# An antibody Fv against a dioxygenase ferredoxin

The binder covers a surface made mostly of loops, where aromatic and aliphatic side chains lie among polar and charged ones. This surface belongs to the ferredoxin subunit of 3-phenylpropionate/trans-cinnamate dioxygenase from Pseudomonadota.

Target sequence: MAEDFHRVARLSDIADDEPLGVDLNGRQIALFRIDGEIHATDNICPHQYALLSDGYVEDGCVECPLHQARFDIRSGAVLCGPTDRALTVHAVRIDEGDVLVAIRA

Starting design: VH: QVQLVQSGAEVKKPGASVKVSCKASGYTFADYSIEWVRQAPRQGLEWMGEIMPKHDFKRLNQKFKDRVTMTRDTSTSTVYMELSSLRSEDTAVYYCARKSDGDGLDYWGQGTLVTVSS VL: DIVMTQTPLSLSVTPGQPASISCRSSQSVYEYLDIIYLYWYLHKPGQPPQLLIYEASKRYSGVPDRFSGSGSGTDFTLKISRVEAEDVGVYYCMQIGLSSATFGGGTKVEIK

The predicted pose of the binder on its target:
Amino acid sequence: MAEDFHRVARLSDIADDEPLGVDLNGRQIALFRIDGEIHATDNICPHQYALLSDGYVEDGCVECPLHQARFDIRSGAVLCGPTDRALTVHAVRIDEGDVLVAIRA
Amino acid sequence: QVQLVQSGAEVKKPGASVKVSCKASGYTFADYSIEWVRQAPRQGLEWMGEIMPKHDFKRLNQKFKDRVTMTRDTSTSTVYMELSSLRSEDTAVYYCARKSDGDGLDYWGQGTLVTVSS
Amino acid sequence: DIVMTQTPLSLSVTPGQPASISCRSSQSVYEYLDIIYLYWYLHKPGQPPQLLIYEASKRYSGVPDRFSGSGSGTDFTLKISRVEAEDVGVYYCMQIGLSSATFGGGTKVEIK
């Protein structure tokens, strides 16, 4: 069978600068529109228990609402802050206006 | 070295408001959330909410949402908790506490007794 | 709201003997990346509460190794391998959720 892609949102639900949090089988996922492309990450900050979809997006980076931790949305790399734990990024596919995500373990 | 120092005890009448201050020192104030927890006489601990000074981000216990206001003053490294429409049930010791990197409350203020009596 | 139920309500312990405190939640406590958002505090008479255990099982800095936490899901335990006089007070578990946090009702530990 094909990779485990699941529909999580409509493409039209995701605006620039407004990340969207979704639940995929108990996994909290954040969706971002960056330069016209949709990116998916875990929604729980790897540093503190907070949603990155409540965070602040700027220049392709997200900052945790509870701390200075900042992550590159495309790669998940830690850019600054108190954590060295990278943000998990997930595969995204767009199918007829639907956003599909495959969870990376 | 981390220290949270709260304002002194208050006596209030029902229907009034109280504003408790919590001055932080010994760490970078902007980098850590401050939470508020209270304890009524002969009762357990009750979480009231938190404020993140850098972002003015707040999470408030729904029980208090309409009556509690949390603010901060970064120039004095101080957070404030204001509780309005006081009732006798609000008589409690009010604590501020710093949220650690692991989300535990690692440093606590000395507590502020608020007494609401008619 | 998640309700946290602690048992027993009180414990009277002979010095040097073990103590065990249970905390049960009405819903599973959240777990992410092996982080379990469950915490233990000790509230000694005349002092503010102090953090003992974070993330269900990790001892906070300076906490003696006679304290240990364990559990997952809905059932959590704090153990004191040898109770000492300075351990007297009320022990609270706390869970952290995304919108709120709740404490257990407390367990009073005394020396007999």
């Amino acid at each position: 069978m094909a990779e485990d892609f699941h529909r999580v949102a409509r493409l039209s639900d995701i605006a620039d600068d407004e990340p969207l949090g979704v639940d995929l089988n108990g996994r909290q996922i954040a969706l971002f529109r960056i330069d016209g492309e949709i990116h998916a990450t875990d929604n729980i900050c790897p540093h503190q228990y907070a949603l990155l979809s409540d965070g602040y997006v700027e220049d392709g980076c997200v900052e945790c609402p509870l701390h200075q931790a900042r992550f590159d949305i495309r790669s998940g790399a830690v850019l600054c802050g108190p954590t060295d734990r990278a943000l998990t990024v997930h595969a995204v596919r767009i199918d007829e206006g639907d956003v599909l995500v495959a969870i990376r373990a | 070295q981390v220290q949270l120092v709260q304002s002194g005890a208050e006596v209030k009448k029902p229907g009034a408001s109280v504003k408790v201050s919590c001055k932080a020192s010994g760490y970078t104030f902007a980098d850590y959330s401050i939470e508020w927890v209270r304890q009524a006489p002969r009762q357990g601990l009750e979480w009231m909410g938190e404020i993140m000074p850098k972002h003015d981000f707040k999470r408030l216990n729904q029980k208090f949402k309409d009556r509690v206001t949390m603010t901060r003053d970064t120039s004095t490294s101080t957070v404030y908790m204001e509780l309005s429409s006081l009732r006798s049930e609000d008589t409690a010791v009010y604590y501020c506490a710093r949220k650690s990197d692991g989300d535990g409350l690692d440093y606590w203020g000395q507590g502020t007794l608020v007494t609401v009596s008619s | 709201d998640i309700v946290m139920t602690q048992t027993p309500l009180s414990l009277s312990v002979t010095p040097g003997q073990p103590a065990s405190i249970s905390c049960r939640s009405s819903q599973s406590v959240y777990e992410y990346l092996d982080i379990i958002y469950l915490y233990w505090y000790l509230h000694k008479p005349g002092q503010p509460p102090q953090l003992l255990i974070y993330e269900a099982s990790k001892r906070y800095s300076g906490v003696p190794d006679r304290f240990s936490g364990s559990g997952s899901g809905t059932d959590f335990t704090l153990k004191i391998s040898r109770v000492e006089a300075e351990d007297v007070g009320v022990y609270y578990c706390m869970q952290i959720g995304l919108s709120s946090a709740t404490f257990g009702g407390g367990t009073k530990v005394e020396i007999k």

Binder residues carry H: for the heavy chain or L: for the light chain, and target residues have no prefix. Numbering is sequential along each chain. All structures and outcomes here come from computation, not from experiment. Each round is compared with the baseline, the best design so far.

## Round 1

In CDR-H2, H:Met52 rests against the target's Leu66. How would mutating H:methionine 52 to alanine change engagement with the target?

Result: It strengthens predicted engagement and enters the baseline. Alanine still meets Leu66, which suggests that a methyl group is enough here and fits more easily than a long, flexible chain.

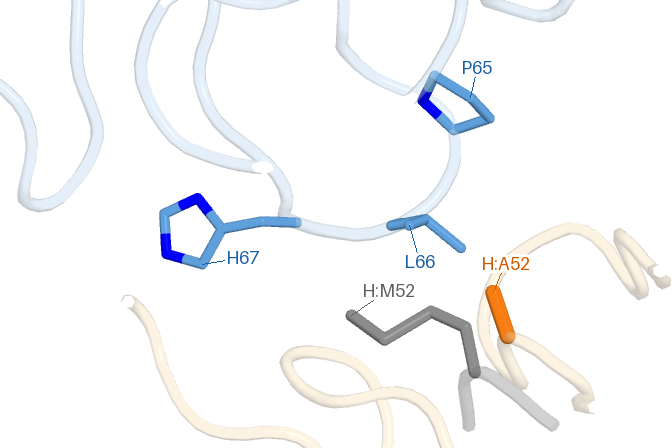
H:methionine 52 to alanine near Pro65, Leu66 and His67, with the old side chain gray, the new one orange and target residues blue. Dashes in these pictures mark polar contacts in a single prediction; a bond that most other predictions lack is treated as absent in the text.

## Round 2

H:His55 in CDR-H2 lies against Tyr56. Is mutating H:histidine 55 to tyrosine deleterious to binding?

Result: No, it is predicted to be neutral, and the baseline stays. Tyrosine keeps the Tyr56 contact and also touches and hydrogen-bonds to Glu63. Elsewhere, L:Leu33 reaches Arg85 and L:Tyr30 leaves Ile44. An added hydrogen bond need not bring a net gain.

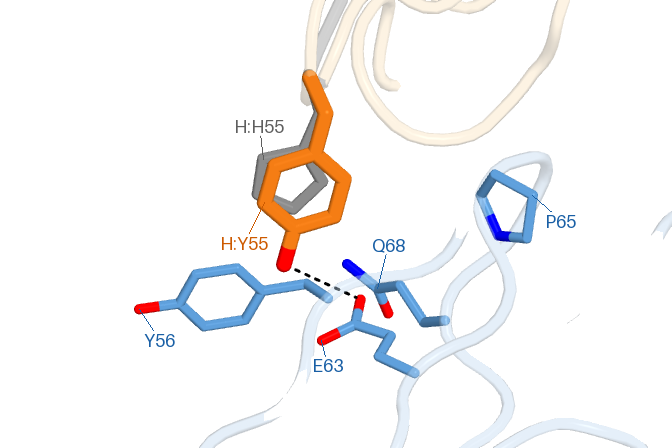
H:histidine 55 to tyrosine, with the target's Tyr56, Glu63, Pro65 and Gln68.

## Round 3

H:Ala30 in CDR-H1 makes a backbone hydrogen bond to Gln68, while H:Glu50 in CDR-H2 grazes Leu66. How would mutating H:alanine 30 to threonine and H:glutamate 50 to aspartate change the interaction?

Result: The pair is predicted to strengthen it, and both mutations carry forward. H:Thr30 only brushes Gln68, and H:Asp50 has no lasting target contact. However, H:Tyr32 now meets His67, and H:Arg59 and H:Lys99 settle against Leu66, although L:Leu98 leaves Gln28. The benefit may be indirect and cannot be assigned to either mutation alone.

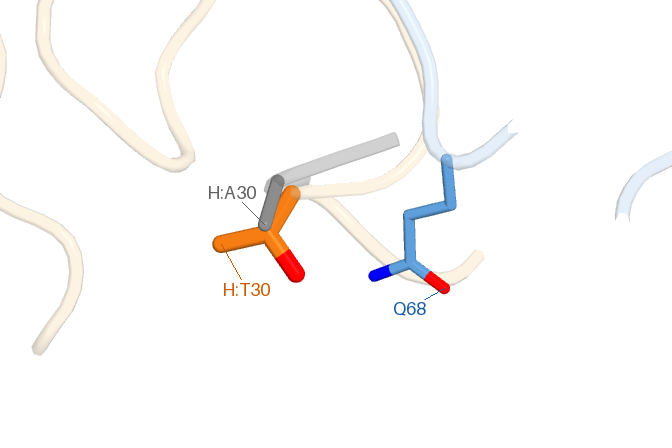
H:alanine 30 to threonine beside the target's Gln68.

## Round 4

H:Asp103 in CDR-H3 contacts Gln48 and hydrogen-bonds to the backbone of Tyr49. What is the expected effect on binding of mutating H:aspartate 103 to glutamate?

Result: It is expected to diminish binding, so aspartate stays. Glutamate keeps both contacts and L:Leu33 gains Pro46, but H:Lys99 loses Leu66. Accommodating the extra methylene may shift the loop.

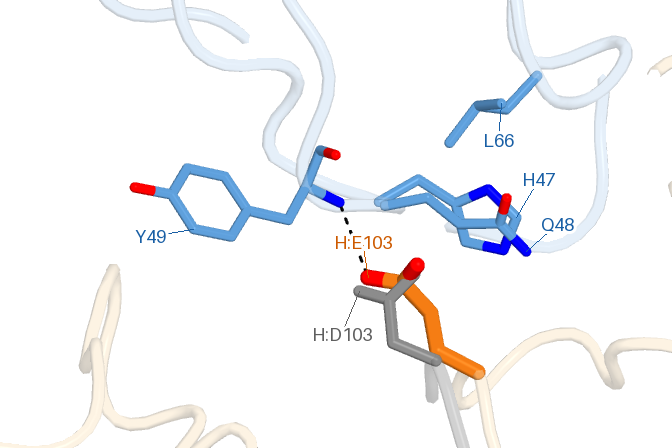
H:aspartate 103 to glutamate, with the target's His47, Gln48, Tyr49 and Leu66.

## Round 5

H:Ser100 in CDR-H3 hydrogen-bonds through its backbone to Gln48, and L:Tyr37 in CDR-L1 leans on Tyr49. How would mutating H:serine 100 to leucine and L:tyrosine 37 to histidine change engagement?

Result: The pair weakens modelled engagement and is set aside. Both new residues keep those contacts, but H:Asp31 loses its backbone bond to His67, H:Tyr32 leaves His67, and H:Lys99 leaves Leu66. These indirect losses may explain the cost, and either mutation could be responsible.

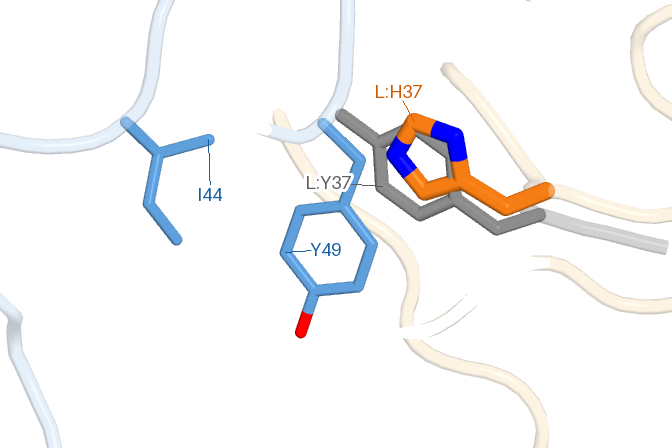
L:tyrosine 37 to histidine near the target's Ile44 and Tyr49.

## Round 6

L:Gly97 in CDR-L3 makes only glancing contact with Tyr49. Is mutating L:glycine 97 to threonine deleterious to binding?

Result: No, its computed effect is neutral, and the baseline keeps glycine. Threonine also just skims Tyr49, so there seems to be room for this side chain but little for it to grip.

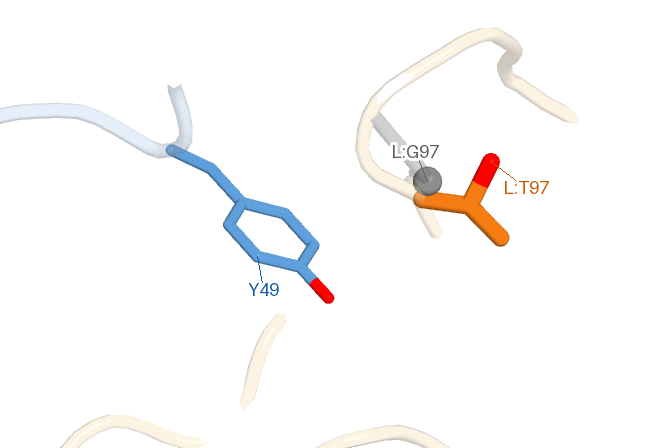
L:glycine 97 to threonine beside the target's Tyr49.

## Round 7

In CDR-H2, H:Ala52 contacts Leu66 and H:His55 contacts Tyr56. How would mutating H:alanine 52 to glycine and H:histidine 55 to tyrosine change the interaction?

Result: The pair is predicted to weaken it, and neither is kept. Glycine gives up Leu66 and scarcely reaches Pro65, while H:Pro53 comes against Leu66. Tyrosine again meets Tyr56 and bonds to Glu63. Since that mutation alone is neutral on an earlier baseline, glycine is the likelier cause, perhaps through lost packing or added flexibility.

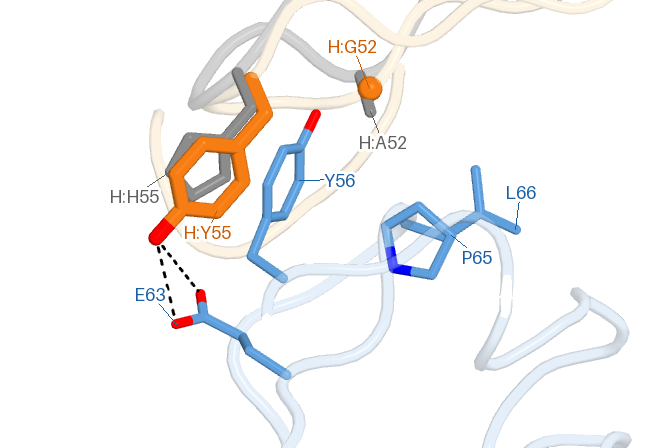
H:alanine 52 to glycine and H:histidine 55 to tyrosine, with the target's Tyr56, Glu63, Pro65 and Leu66.

## Round 8

The ring of H:Phe57 in CDR-H2 lies across Asp54, Pro65 and Leu66. What is the expected effect of mutating H:phenylalanine 57 to isoleucine?

Result: It is expected to diminish binding greatly, so phenylalanine stays. Isoleucine touches Tyr56 and Pro65 but misses Asp54 and Leu66, and H:Arg59 and H:Lys99 also lose Leu66. A shorter, branched side chain apparently cannot cover this patch as the flat ring does.

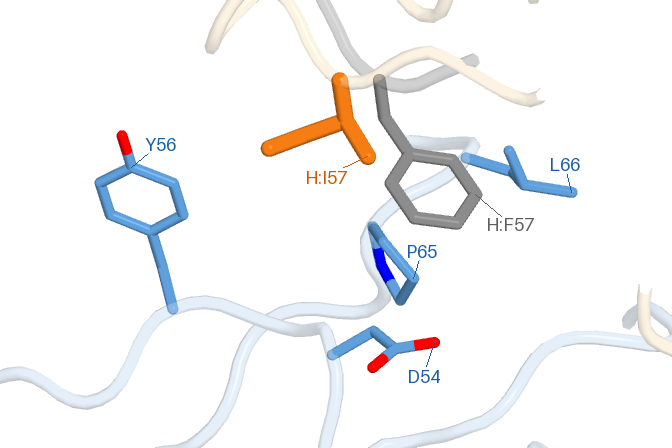
H:phenylalanine 57 to isoleucine among the target's Asp54, Tyr56, Pro65 and Leu66.

## Round 9

H:Lys54 in CDR-H2 forms a salt bridge with Glu63 and lies along Gln68. How would mutating H:lysine 54 to glycine change engagement?

Result: It sharply weakens predicted engagement, and the baseline stands. Glycine makes no stable target contact. H:Ser33 and H:His55 gain hydrogen bonds with His67, but H:Asp31 loses its bond to Gln68, H:Tyr32 leaves His67, and H:Lys99 leaves Leu66. The missing charge pair probably matters, and a looser loop may add to the cost.

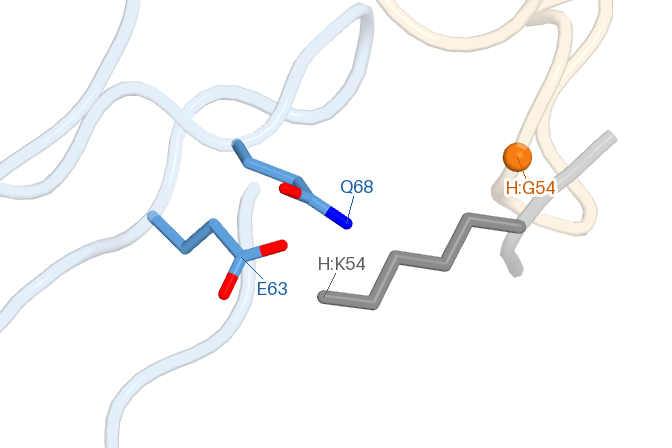
H:lysine 54 to glycine near the target's Glu63 and Gln68.

## Round 10

H:Asp103 in CDR-H3 sits against Gln48 and bonds to the Tyr49 backbone. Is mutating H:aspartate 103 to tryptophan deleterious to binding?

Result: Yes, it is predicted to be severely deleterious and is dropped. No reliable bound arrangement emerges, so the new contacts are unknown. Together with the glutamate variant, this suggests a site suited to a short hydrogen-bond acceptor.

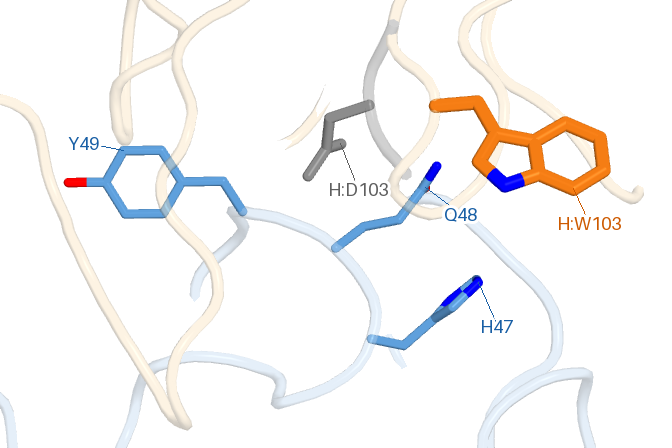
H:aspartate 103 to tryptophan, overlaid on the baseline pose with the target's His47, Gln48 and Tyr49.

## Round 11

H:Asp31 in CDR-H1 touches and hydrogen-bonds to Gln68, and its backbone bonds to His67. In CDR-H3, the H:Ser100 backbone bonds to Gln48. How would mutating H:aspartate 31 to glutamate and H:serine 100 to asparagine change the interaction?

Result: The prediction is for little change, so the baseline stays. Both backbone bonds and the Gln68 packing survive. The Gln68 hydrogen bond goes, as do the H:Lys99 contact with Leu66 and the L:Asp34 salt bridge with Arg85. New hydrogen bonds from H:Asp101 to His47 and H:Asp103 to Gln48 may compensate.

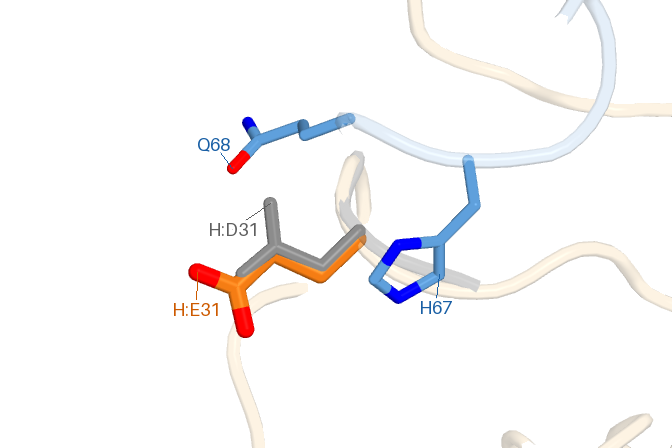
H:aspartate 31 to glutamate beside the target's His67 and Gln68.

## Round 12

L:Tyr32 in CDR-L1 hydrogen-bonds to Asp42 and nestles against Asp42, Ile44 and Pro46. L:Leu98 in CDR-L3 contacts Tyr49, Ala50 and Leu51. What is the expected effect of mutating L:tyrosine 32 to isoleucine and L:leucine 98 to phenylalanine?

Result: The pair is expected to diminish binding greatly and is discarded. The binder cannot be placed with confidence, so contacts offer no explanation. Isoleucine lacks the hydroxyl and phenylalanine adds bulk, but their effects cannot be separated.

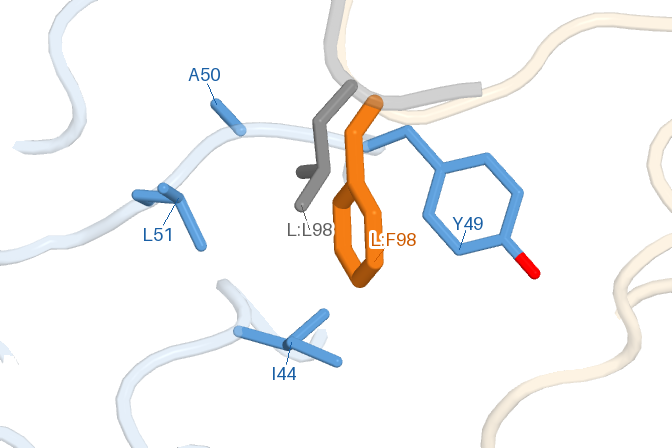
L:leucine 98 to phenylalanine, with the target's Ile44, Tyr49, Ala50 and Leu51.

## Round 13

L:Tyr32 spans Asp42, Ile44 and Pro46, hydrogen-bonding to the first. How would mutating L:tyrosine 32 to histidine change engagement?

Result: It weakens computed engagement, so tyrosine remains. Histidine retains only Ile44, probably because it has less reach. L:Leu33 gains Pro46 and a backbone bond to Arg85, but L:Asp34 loses its Arg85 salt bridge, and H:Lys54 comes close to the like-charged Arg70.

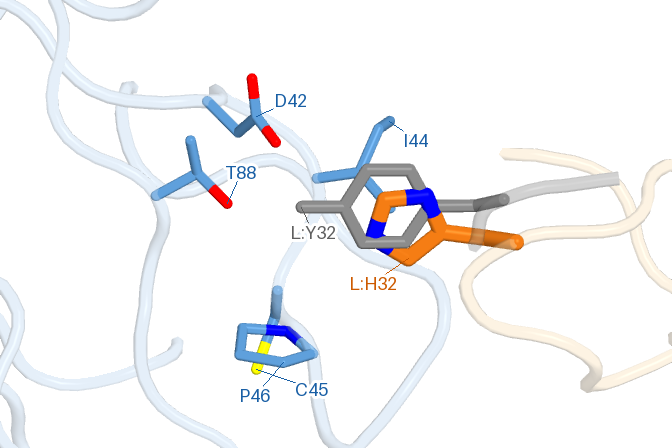
L:tyrosine 32 to histidine near the target's Asp42, Ile44, Cys45, Pro46 and Thr88.

## Round 14

H:Ser33 in CDR-H1 lightly brushes Leu66. Is mutating H:serine 33 to tryptophan deleterious to binding?

Result: Yes, the predicted loss is large, and serine stays. There is no dependable model of the complex to inspect, but the indole may simply be too big. Sparse contact does not necessarily mean spare room.

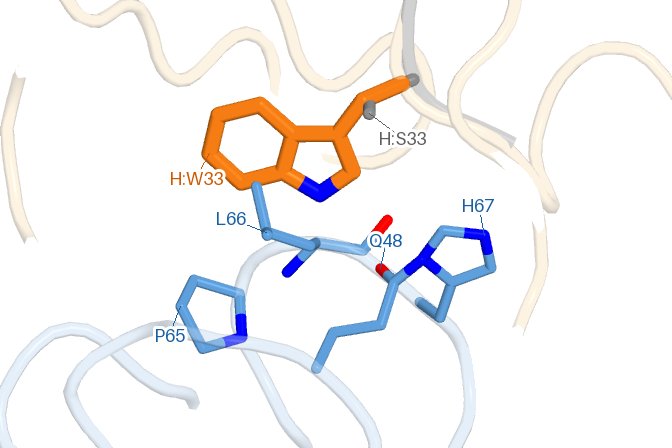
H:serine 33 to tryptophan, overlaid on the baseline pose with the target's Gln48, Pro65, Leu66 and His67.

## Round 15

L:Tyr30 in CDR-L1 rests on Ile44 and Tyr49. How would mutating L:tyrosine 30 to alanine change the interaction?

Result: It is predicted to strengthen it, and alanine joins the baseline. The Tyr49 contact persists while the Ile44 contact goes. The contacts alone do not explain the gain, though removing the ring might ease crowding.

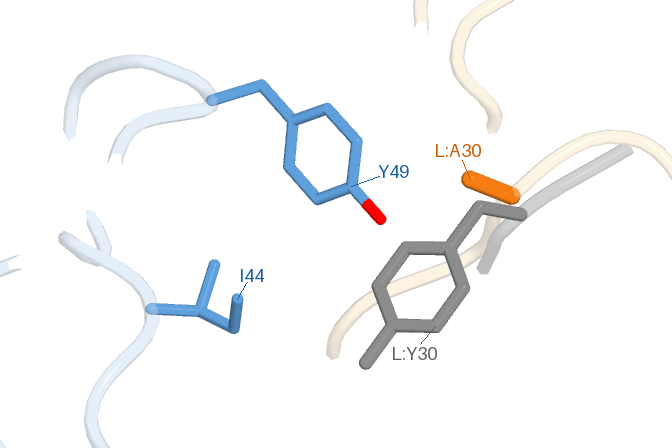
L:tyrosine 30 to alanine beside the target's Ile44 and Tyr49.

## Round 16

In the new baseline, L:Tyr32 still bonds to Asp42 and contacts Asp42, Ile44 and Pro46. What is the expected effect of mutating L:tyrosine 32 to serine?

Result: It is expected to diminish binding and is not kept. Serine merely grazes Ile44, while L:Leu33 again picks up Pro46 and a backbone bond to Arg85. With histidine also falling short, the position seems to need both the ring and the hydroxyl at its tip.

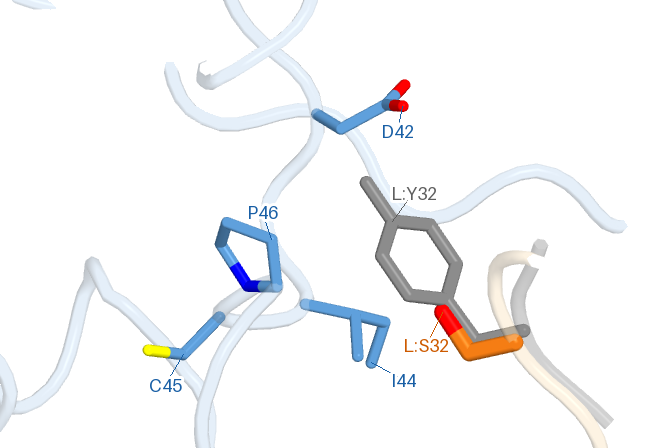
L:tyrosine 32 to serine near the target's Asp42, Ile44, Cys45 and Pro46.

## The resulting design

The best design is that of round 15, combining H:methionine 52 to alanine, H:alanine 30 to threonine, H:glutamate 50 to aspartate and L:tyrosine 30 to alanine. Its predicted binding is far better than that of the start, with moderate confidence in the modelled interface.

Final design: VH: QVQLVQSGAEVKKPGASVKVSCKASGYTFTDYSIEWVRQAPRQGLEWMGDIAPKHDFKRLNQKFKDRVTMTRDTSTSTVYMELSSLRSEDTAVYYCARKSDGDGLDYWGQGTLVTVSS VL: DIVMTQTPLSLSVTPGQPASISCRSSQSVAEYLDIIYLYWYLHKPGQPPQLLIYEASKRYSGVPDRFSGSGSGTDFTLKISRVEAEDVGVYYCMQIGLSSATFGGGTKVEIK

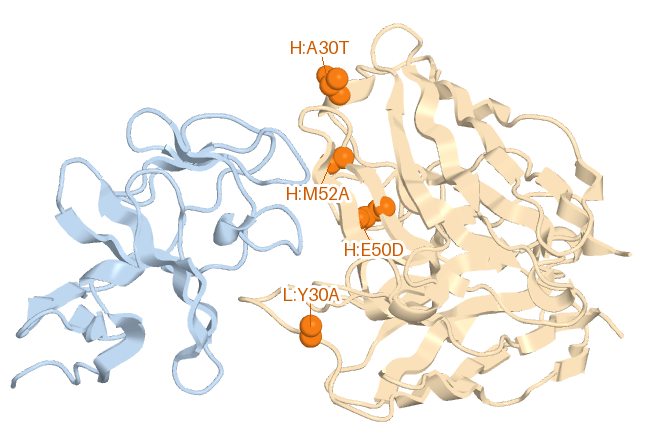
The whole final complex, with the target pale blue, the binder pale orange and side chains that differ from the start as orange spheres.

## What this target wants from a binder

On the heavy chain, the predictions favor an aromatic ring, H:Phe57, across Pro65 and Leu66, and a positive charge, H:Lys54, opposite Glu63. They also favor a short acceptor, H:Asp103, at the Tyr49 backbone. On the light chain, they favor L:Tyr32, which covers Ile44 and Pro46 while bonding to Asp42. The modelled interface also surrounds Tyr49 with L:Tyr37, L:Ile96 and L:Leu98, although their individual contributions are untested.

Beside these anchors, small side chains do well. H:Ala52 is preferred to both methionine and glycine, and L:Ala30 to tyrosine. H:Thr30 and H:Asp50 are supported only as a pair.

The predictions argue against enlarging H:Asp103, putting tryptophan in place of H:Ser33, introducing glycine at H:Lys54, or trading the rings of H:Phe57 and L:Tyr32 for smaller side chains.